# Editing an antibody Fv against a Sinorhizobium DUF1344 protein

The target was a DUF1344 domain-containing protein from Sinorhizobium.

Target sequence: MSTFVKSTVLAVFIGFGAGAASAATVSGTIEHVYPRHHTIMLNDHLFRMSTRAFDSARMRRGEAVRVTYHWRHGHRWATEIRSV

Starting Fv, numbered sequentially along each chain: VH: EVQLQESGPSLVKPSQTLSLTCSVTGDTIDQRMWSWIRKFPGNKLEYMGYIEEDDNTSYHPSLKSRISITRDTSKNQYYLQLNSVTTEDTATYYCASNGGEVWGAGTTVTVSS VL: DIVLTQSPATLSVTPGDSVSLSCRASQSVGLFLHWYQQKSHESPRLLIKYASTRESGIPSRFSGSGSGTDFTLSINSVETEDFGMYFCQQFDDSPWTFGGGTKLEIK

Modelled complex:
């Protein structure tokens, strides 16, 4: 189970062995927020997330973030978003 | 930059297994999503399936009983196996990254006696 | 399966014309629609992702619009290198499907 976290503090990412963590991270500025789809556009890619995570994150266009995600069902799924 | 290249036979007999290899450079295949797509004569495209992180696969329902997509991370390659082919499997086969962001050059496979 | 219907099947134009290609889905696919170009003897090339986001390196004369069921690819001032096939593809619901294509050809 992934915990969705939004923070103004440093990103939690990759320190793990390659085989133990399949998540990747990317940094950028939120270009769009699509509430009906529980997605954001970052670096010209859509990142999906659970309804609970989307509602709790309160993301805004223009916010600088670091996103941790993995591929599931053919989409990029965000598991963490942190303010940077 | 990511590059993909298909390899395998250009001619396969009916009832045999079609086996294709996609060799990937510029990225590692243990992450993200890696697909097989084919184009039939007449410009019809079909999304055959994909393998993604943790060896999760998804296959087109009409192919599910005879398709297998696997990978070998030590060679940075992933594979298509299509069992029990018929002439209707004659197509150009493409490998592609992330569902279609980058495509291989394609390899044409003819199924014929 | 979600059916994508592309129209017209063939579009004959003179270089410099502006054109619009239609893709209609049998049910909503939200924003999960891509547009590809395939020229003779080449593999498909991603042009527009997520209905309206231009892929890096694609000329600004290409643009996409729409959401849900009705999508449009627009080419402002067609150039000679633009002739070829154009496909839409949905990836909202399995199985992922392509449209039948529009052939853009010189008049």
């Amino acid at each position: 189970m992934s915990t969705f976290v939004k923070s103004t503090v440093l990103a939690v990412f990759i320190g793990f062995g390659a085989g133990a963590a399949s998540a990747a991270t990317v940094s950028g500025t939120i270009e769009h927020v699509y509430p009906r789809h529980h997605t954001i556009m970052l670096n010209d890619h859509l990142f999906r997330m659970s309804t609970r995570a989307f509602d709790s994150a309160r993301m805004r266009r223009g916010e600088a973030v670091r996103v941790t995600y993995h591929w599931r069902h053919g989409h990029r799924w965000a598991t963490e978003i942190r303010s940077v | 930059e990511v590059q993909l290249q298909e390899s395998g036979p250009s001619l396969v007999k009916p009832s045999q297994t079609l086996s294709l290899t996609c060799s990937v450079t510029g990225d590692t295949i243990d992450q993200r999503m890696w697909s097989w797509i084919r184009k039939f004569p007449g410009n019809k495209l079909e999304y055959m399936g994909y393998i993604e992180e943790d060896d999760n696969t998804s296959y087109h329902p009409s192919l599910k009983s005879r398709i297998s997509i696997t990978r070998d991370t030590s060679k940075n390659q992933y594979y298509l196996q299509l069992n029990s082919v018929t002439t209707e499997d004659t197509a150009t086969y493409y490998c592609a990254s992330n569902g279609g962001e980058v495509w291989g050059a394609g390899t044409t496979v003819t199924v014929s006696s | 399966d979600i059916v994508l219907t592309q129209s017209p099947a063939t579009l004959s134009v003179t270089p410099g014309d502006s054109v619009s290609l239609s893709c209609r889905a049998s049910q909503s696919v939200g924003l999960f629609l891509h547009w590809y170009q395939q020229k003779s003897h080449e593999s498909p090339r991603l042009l527009i992702k997520y209905a309206s986001t231009r892929e890096s390196g694609i000329p600004s004369r290409f643009s996409g619009s729409g959401s849900g069921t009705d999508f449009t690819l627009s080419i402002n001032s067609v150039e000679t290198e633009d002739f070829g096939m154009y496909f839409c593809q949905q990836f909202d619901d399995s199985p992922w499907t392509f449209g039948g294509g529009t052939k853009l050809e010189i008049k």

All structures and binding outcomes here were predicted from modeled interfaces, and none was measured.

## Mutant 1

The edits were heavy Y50Q, heavy E52H and light T53N. Heavy Y50 had hydrogen-bonded to the target backbone at G74, heavy E52 had done so at H73 and G74, and light T53 had rested against target D44.

Predicted binding was far weaker, so the starting design remained the parent sequence. The mutant could not be placed reliably, perhaps because glutamine and histidine failed to reproduce those backbone bonds.

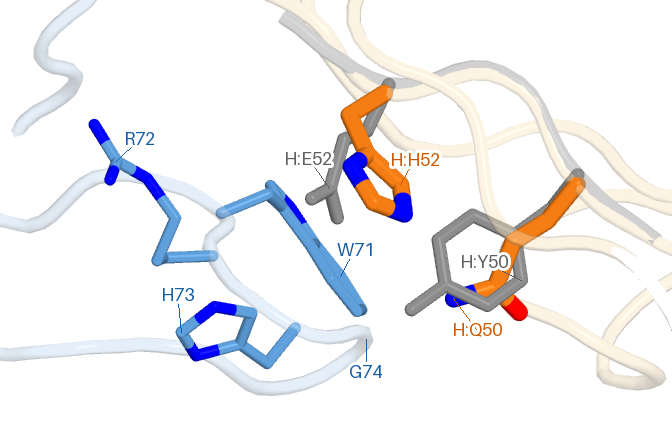
Heavy E52H and Y50Q are overlaid on the parent pose, with old side chains gray, new ones orange and target W71, R72, H73 and G74 blue. Only one of the repeated predictions is pictured each time, with dashes for its possible hydrogen bonds; some don't hold up in repeat predictions, and the text doesn't count them.

## Mutant 2

Light G30A added a methyl group where glycine had grazed target H37. Light Y50F removed the hydroxyl from a ring lying against target M41, H45 and L46.

The score was essentially unchanged, and neither edit was kept. Alanine packed against target H37, while phenylalanine retained the tyrosine's partners, suggesting that the hydroxyl mattered little at this stage.

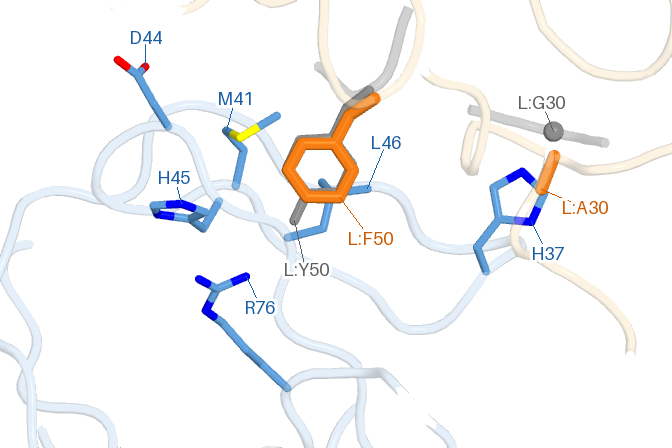
Light Y50F and G30A are shown with target H37, M41, H45 and L46.

## Mutant 3

Light F32N and F91L replaced two aromatic rings. Light F32 had touched target L46, R48 and H75, and light F91 had met that same histidine through packing and a hydrogen bond from its own backbone.

This mutant was inferior by the score. Its pose was uncertain, but the smaller side chains plausibly left target H75 less well enclosed.

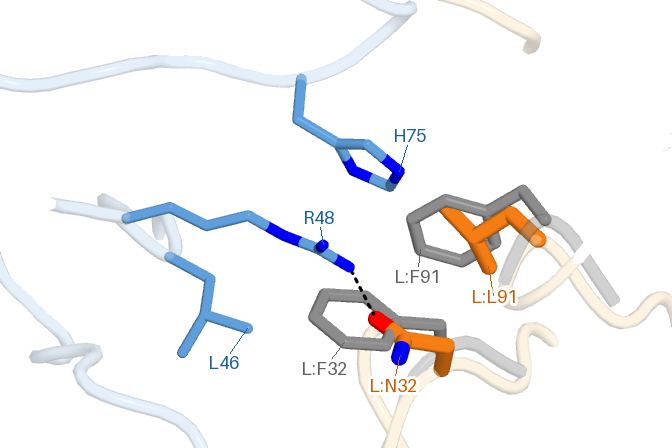
Light F32N and F91L appear beside target L46, R48 and H75.

## Mutant 4

Heavy E53I was paired with light F91L, the edit beside target H75. Heavy E53 had contacted target S22, H70 and W71, hydrogen-bonding to the tryptophan's backbone.

Predicted binding weakened. No dependable pose emerged, so the loss of the glutamate's bond and the loss of the aromatic ring both remained possible causes.

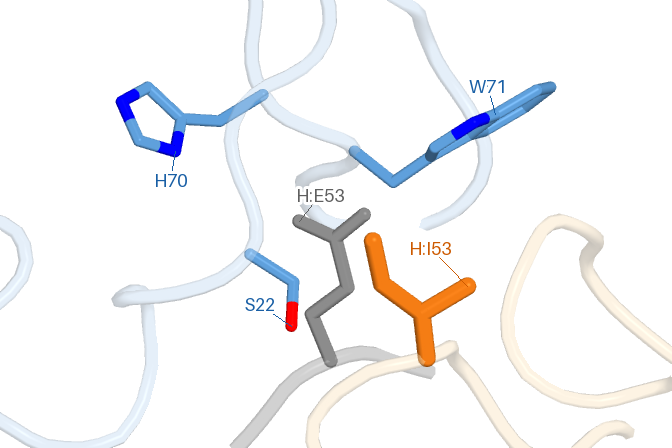
Heavy E53I is shown near target S22, H70 and W71.

## Mutant 5

Heavy E53P replaced the same glutamate beside target W71, and light D92H changed a residue with no consistent target contact.

The mutant was superior by the score and became the parent sequence. Proline kept only the packing against target W71, light H92 brushed target H75, and heavy Y50 gained packing and a hydrogen bond to the backbone of target H73. Proline may have steadied its loop, or the removal of two negative charges may have helped, but neither edit was tested alone.

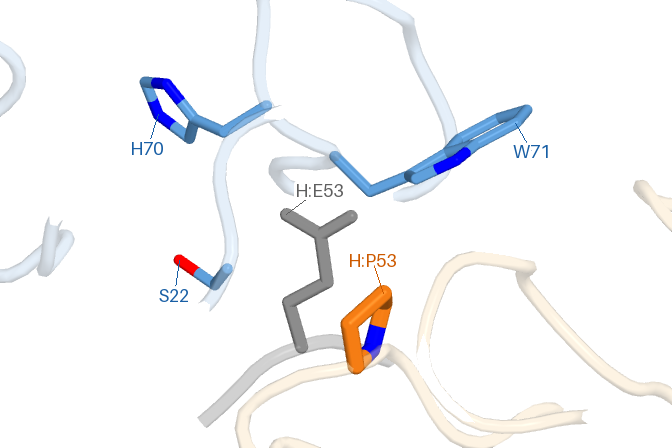
Heavy E53P is shown near target S22, H70 and W71.

## Mutant 6

Heavy Q31N, heavy E52I and light F91Y came next. Heavy Q31 had skimmed target S22, A23, A24 and W71. Heavy E52 had bonded to the backbone of target H73 and G74, and light F91 had engaged target H75.

Predicted binding was much weaker, and the model gave no trustworthy pose. An isoleucine side chain cannot form hydrogen bonds, making heavy E52I a reasonable suspect.

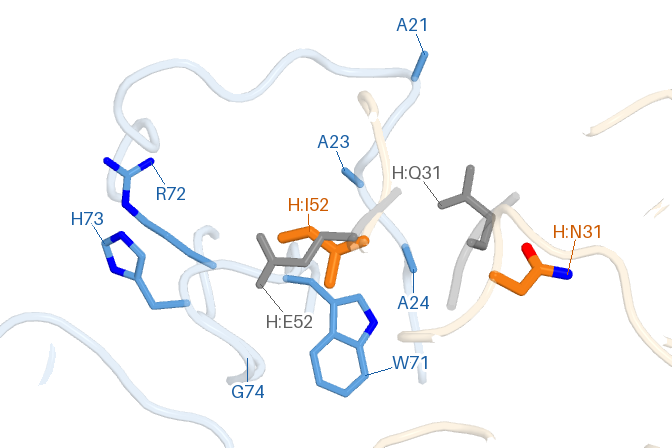
Heavy Q31N and E52I are overlaid on the parent pose near target A23, A24 and W71 through G74.

## Mutant 7

This mutant combined heavy D54S with light G30E and L31P. Heavy D54 had lacked a stable partner, light G30 had grazed target H37, and light L31 had packed against target Y34, H37 and L46.

Predicted binding was stronger, and all three edits entered the parent sequence. Proline lay against target Y34, T39 and L46, while the other new residues made only glancing contacts. Target H37 gained hydrogen bonds from light S28 and packing from light F32. A better-seated light-chain loop probably outweighed contacts lost at target D44, H45 and W71.

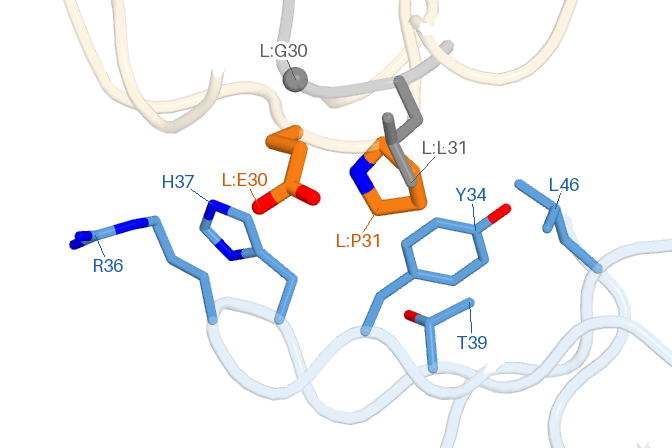
Light L31P and G30E appear with target Y34, R36, H37, T39 and L46.

## Mutant 8

Light P31I replaced the proline lying against target Y34, T39 and L46. Light T53F enlarged a residue that had lightly touched target Y34 and M41.

By the score, the pair was inferior. The pose shifted, with isoleucine contacting target H37 in place of T39 and phenylalanine reaching target H32 and M41. Light S28 and F32 lost their hold on target H37, suggesting that added bulk had displaced the loop.

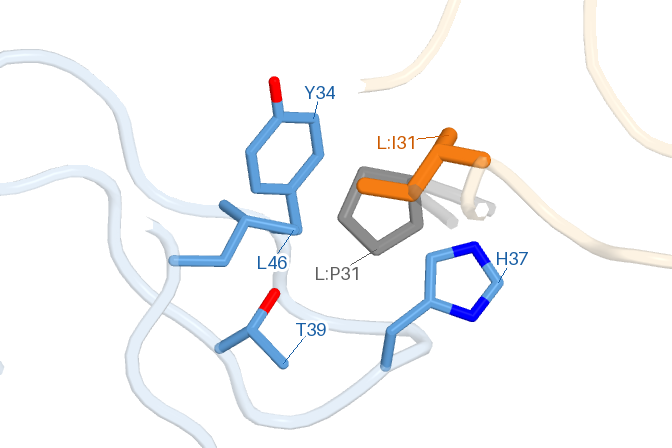
Light P31I is shown with target Y34, H37, T39 and L46.

## Mutant 9

Light V29Y, E30K and P31A altered consecutive residues. The valine had brushed target H37, the glutamate had skimmed target Y34, R36 and H37, and the proline had contacted target Y34, T39 and L46.

The result was far inferior by the score. Tyrosine found no steady partner, alanine did not reach target T39, and light S28 lost a hydrogen bond to target H37. Lysine also brought positive charge near target R36, so repulsion may have compounded looser packing.

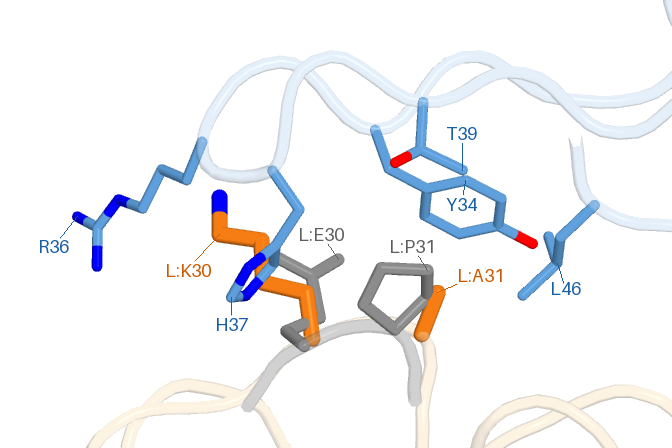
Light P31A and E30K appear with target Y34, R36, H37, T39 and L46.

## Mutant 10

The edits were light S28T and F32D. The serine had hydrogen-bonded to target H37, and the phenylalanine had nestled among target H37, T39, L46, R48 and H75.

Predicted binding was weaker than for the parent sequence. Threonine made no lasting contact, while aspartate formed a salt bridge with target R48. That ion pair apparently could not repay the lost packing and hydrogen bonds.

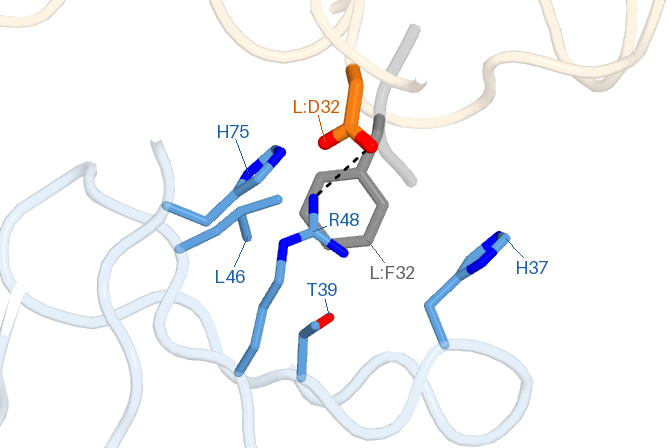
Light F32D is shown among target H37, T39, L46, R48 and H75.

## Mutant 11

Heavy S54L changed a serine that had just reached target S22, and light F32L replaced the ring amid target H37, T39, L46, R48 and H75.

This mutant proved far inferior by the score. Heavy L54 packed against target G19 and S22, but light L32 retained only target H75, and light S28 lost its bonds to target H37. Hydrophobicity alone seemed insufficient where a broad, flat ring had been.

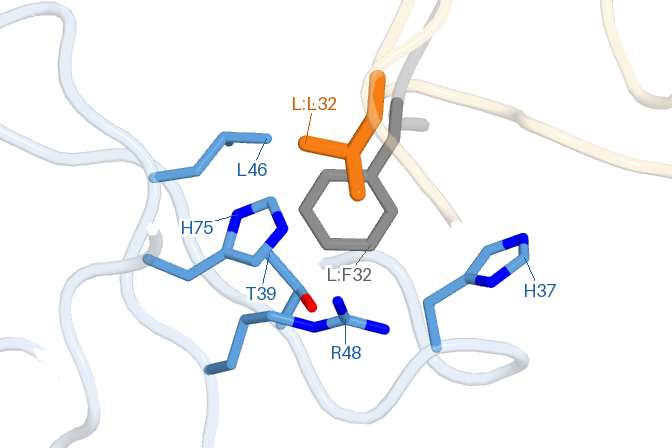
Light F32L is shown among target H37, T39, L46, R48 and H75.

## Mutant 12

Heavy Y50F and P53I accompanied light V29K. The tyrosine had hydrogen-bonded to the backbone of target H73 and G74, the proline had touched target W71, and the valine had grazed target H37.

Predicted binding became far weaker. The new residues kept similar neighbors, but phenylalanine lacked the hydroxyl for those bonds, and heavy M33 lost contact with target W71. The missing hydroxyl was a likely cause, though it was not isolated.

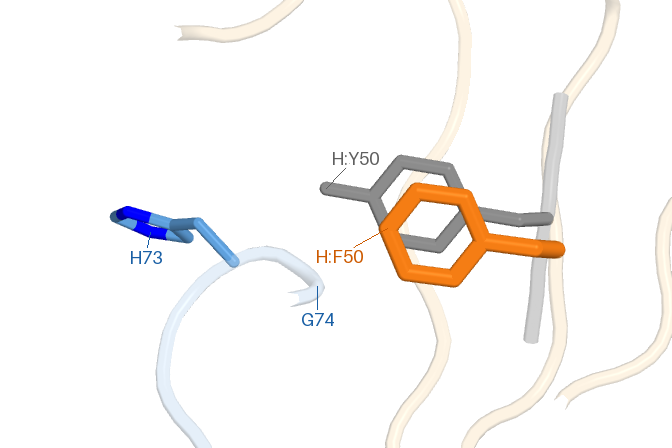
Heavy Y50F appears beside target H73 and G74.

## Mutant 13

Heavy E101K reversed the charge of a residue that no longer had a steady target contact. Light T53V replaced a threonine at the fringe of target Y34 and M41.

The pair was superior by the score and was carried into the parent sequence. Lysine formed a salt bridge with target D44, and valine packed against target M41. Either could have helped: a positive charge suits aspartate, and a small nonpolar group suits methionine.

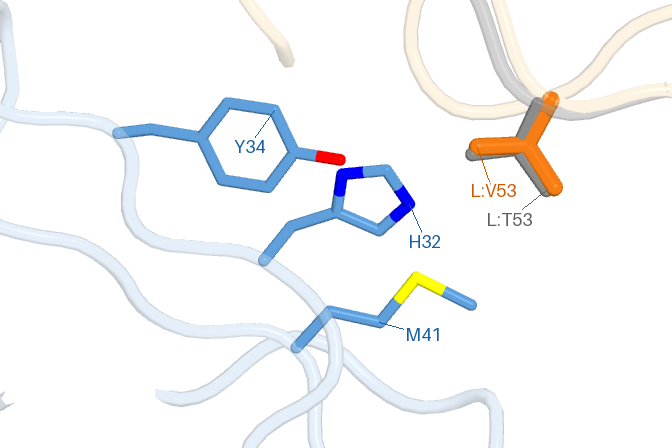
Light T53V is shown with target H32, Y34 and M41.

## Mutant 14

Heavy P53D was combined with light V53F and H92D. The proline had contacted target W71, and the valine target M41. Light H92 had packed against and hydrogen-bonded to target H37, while its backbone bonded to target R48 and H75.

Predicted binding was much weaker. Heavy D53 added contact with target A21, light F53 reached target H32, and light D92 formed a salt bridge with target R48. However, the bridges from heavy K101 and light K49 to target D44, and from light E30 to target R36, disappeared, probably outweighing those gains.

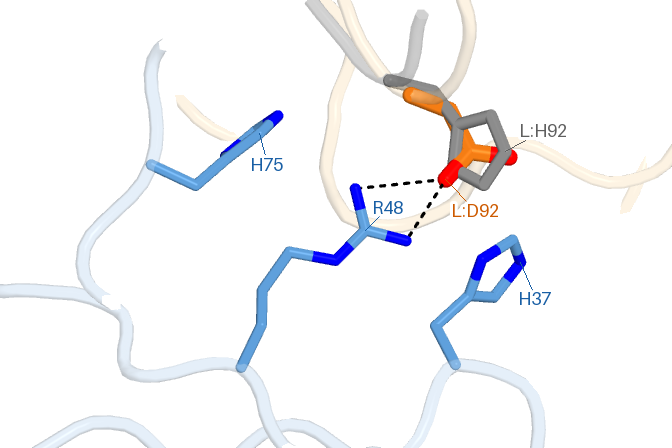
Light H92D appears with target H37, R48 and H75.

## Mutant 15

Heavy E52W and light E30H replaced two glutamates. The first had bonded to the backbone of target H73 and G74, and the second had formed a salt bridge with target R36.

By the score, this mutant was far inferior. Tryptophan packed against target W71, H73 and G74 without those bonds, and heavy Y50 lost its bond to target G74. Histidine touched target Y34 instead of R36. Packing seemed a poor substitute for these polar interactions.

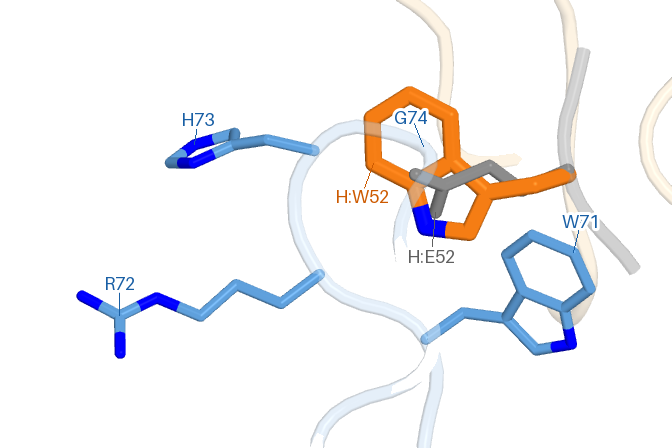
Heavy E52W is shown beside target W71, R72, H73 and G74.

## Mutant 16

The edits were light E30L, P31K and Y50L. The glutamate had paired with target R36, and the proline had touched target Y34. The tyrosine had covered target M41, D44 and L46, hydrogen-bonding to the aspartate's backbone.

Predicted binding was far weaker. Without a reliable pose, the contacts could not explain why, although removing a charge partner, a loop constraint and a ring together was plausibly costly.

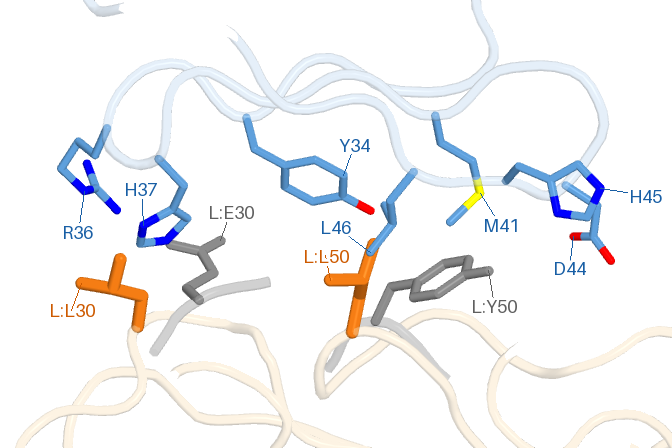
Light Y50L and E30L appear with target Y34, R36, M41, D44 and L46.

## Mutant 17

Light Y50E replaced the ring over target M41, D44 and L46, while light F91L replaced the one against target L46 and H75.

The mutant was far inferior by the score. Glutamate still touched target M41 and L46 but lost D44, and leucine kept only its backbone bond to target H75. Reduced aromatic packing and a charge against a nonpolar patch were the likely penalties.

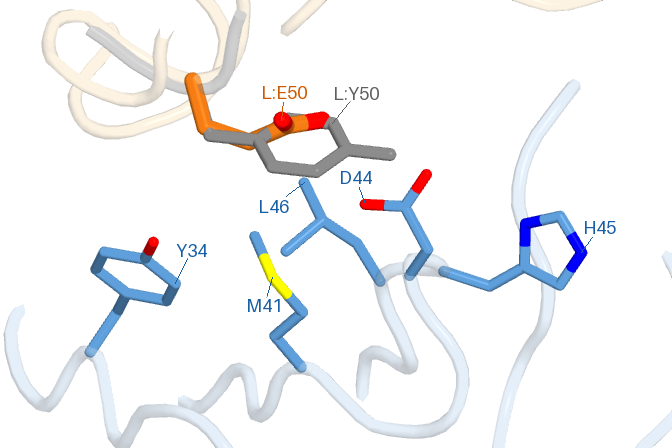
Light Y50E is shown with target Y34, M41, D44, H45 and L46.

## The resulting design and what the target favored

Mutant 13 was the best design, with a confidently modeled interface and far stronger predicted binding than the start. It carried heavy E53P, D54S and E101K, together with light G30E, L31P, T53V and D92H.

Final sequences: VH: EVQLQESGPSLVKPSQTLSLTCSVTGDTIDQRMWSWIRKFPGNKLEYMGYIEPSDNTSYHPSLKSRISITRDTSKNQYYLQLNSVTTEDTATYYCASNGGKVWGAGTTVTVSS VL: DIVLTQSPATLSVTPGDSVSLSCRASQSVEPFLHWYQQKSHESPRLLIKYASVRESGIPSRFSGSGSGTDFTLSINSVETEDFGMYFCQQFHDSPWTFGGGTKLEIK

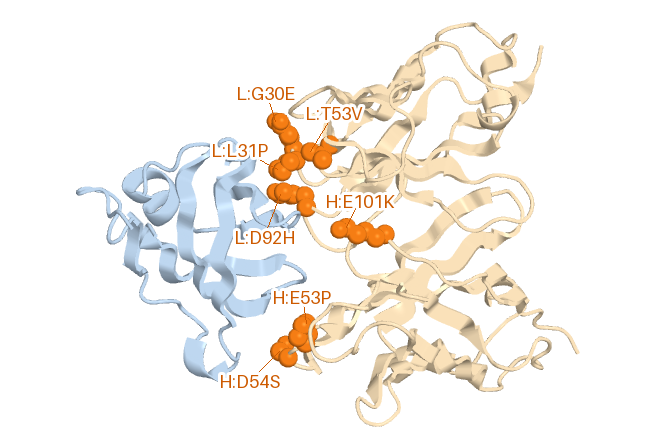
The final complex shows the target in pale blue and the binder in pale orange, with side chains changed from the start as orange spheres.

Because every mutant combined edits, preferences at single positions remained inferences. The predictions favored hydrogen-bonding side chains, heavy Y50 and E52, against the backbone of target H73 and G74, with heavy M33 and P53 packing against target W71. They also favored aromatic rings at light 32, 50 and 91, covering the target strand surface around M41, L46 and H75.

Around this core, they favored compact residues at light 31 and 53, namely proline and valine, and hydrogen bonds from light S28 and H92 to target H37. Complementary charges completed the interface, with light E30 facing target R36, and heavy K101 and light K49 facing target D44.

The predictions argued against shrinking the light-chain rings, removing the heavy-chain hydrogen-bonding groups, adding bulk at light 31 or 53, or placing positive charge near target R36. New contacts did not rescue mutants that gave up these established ones.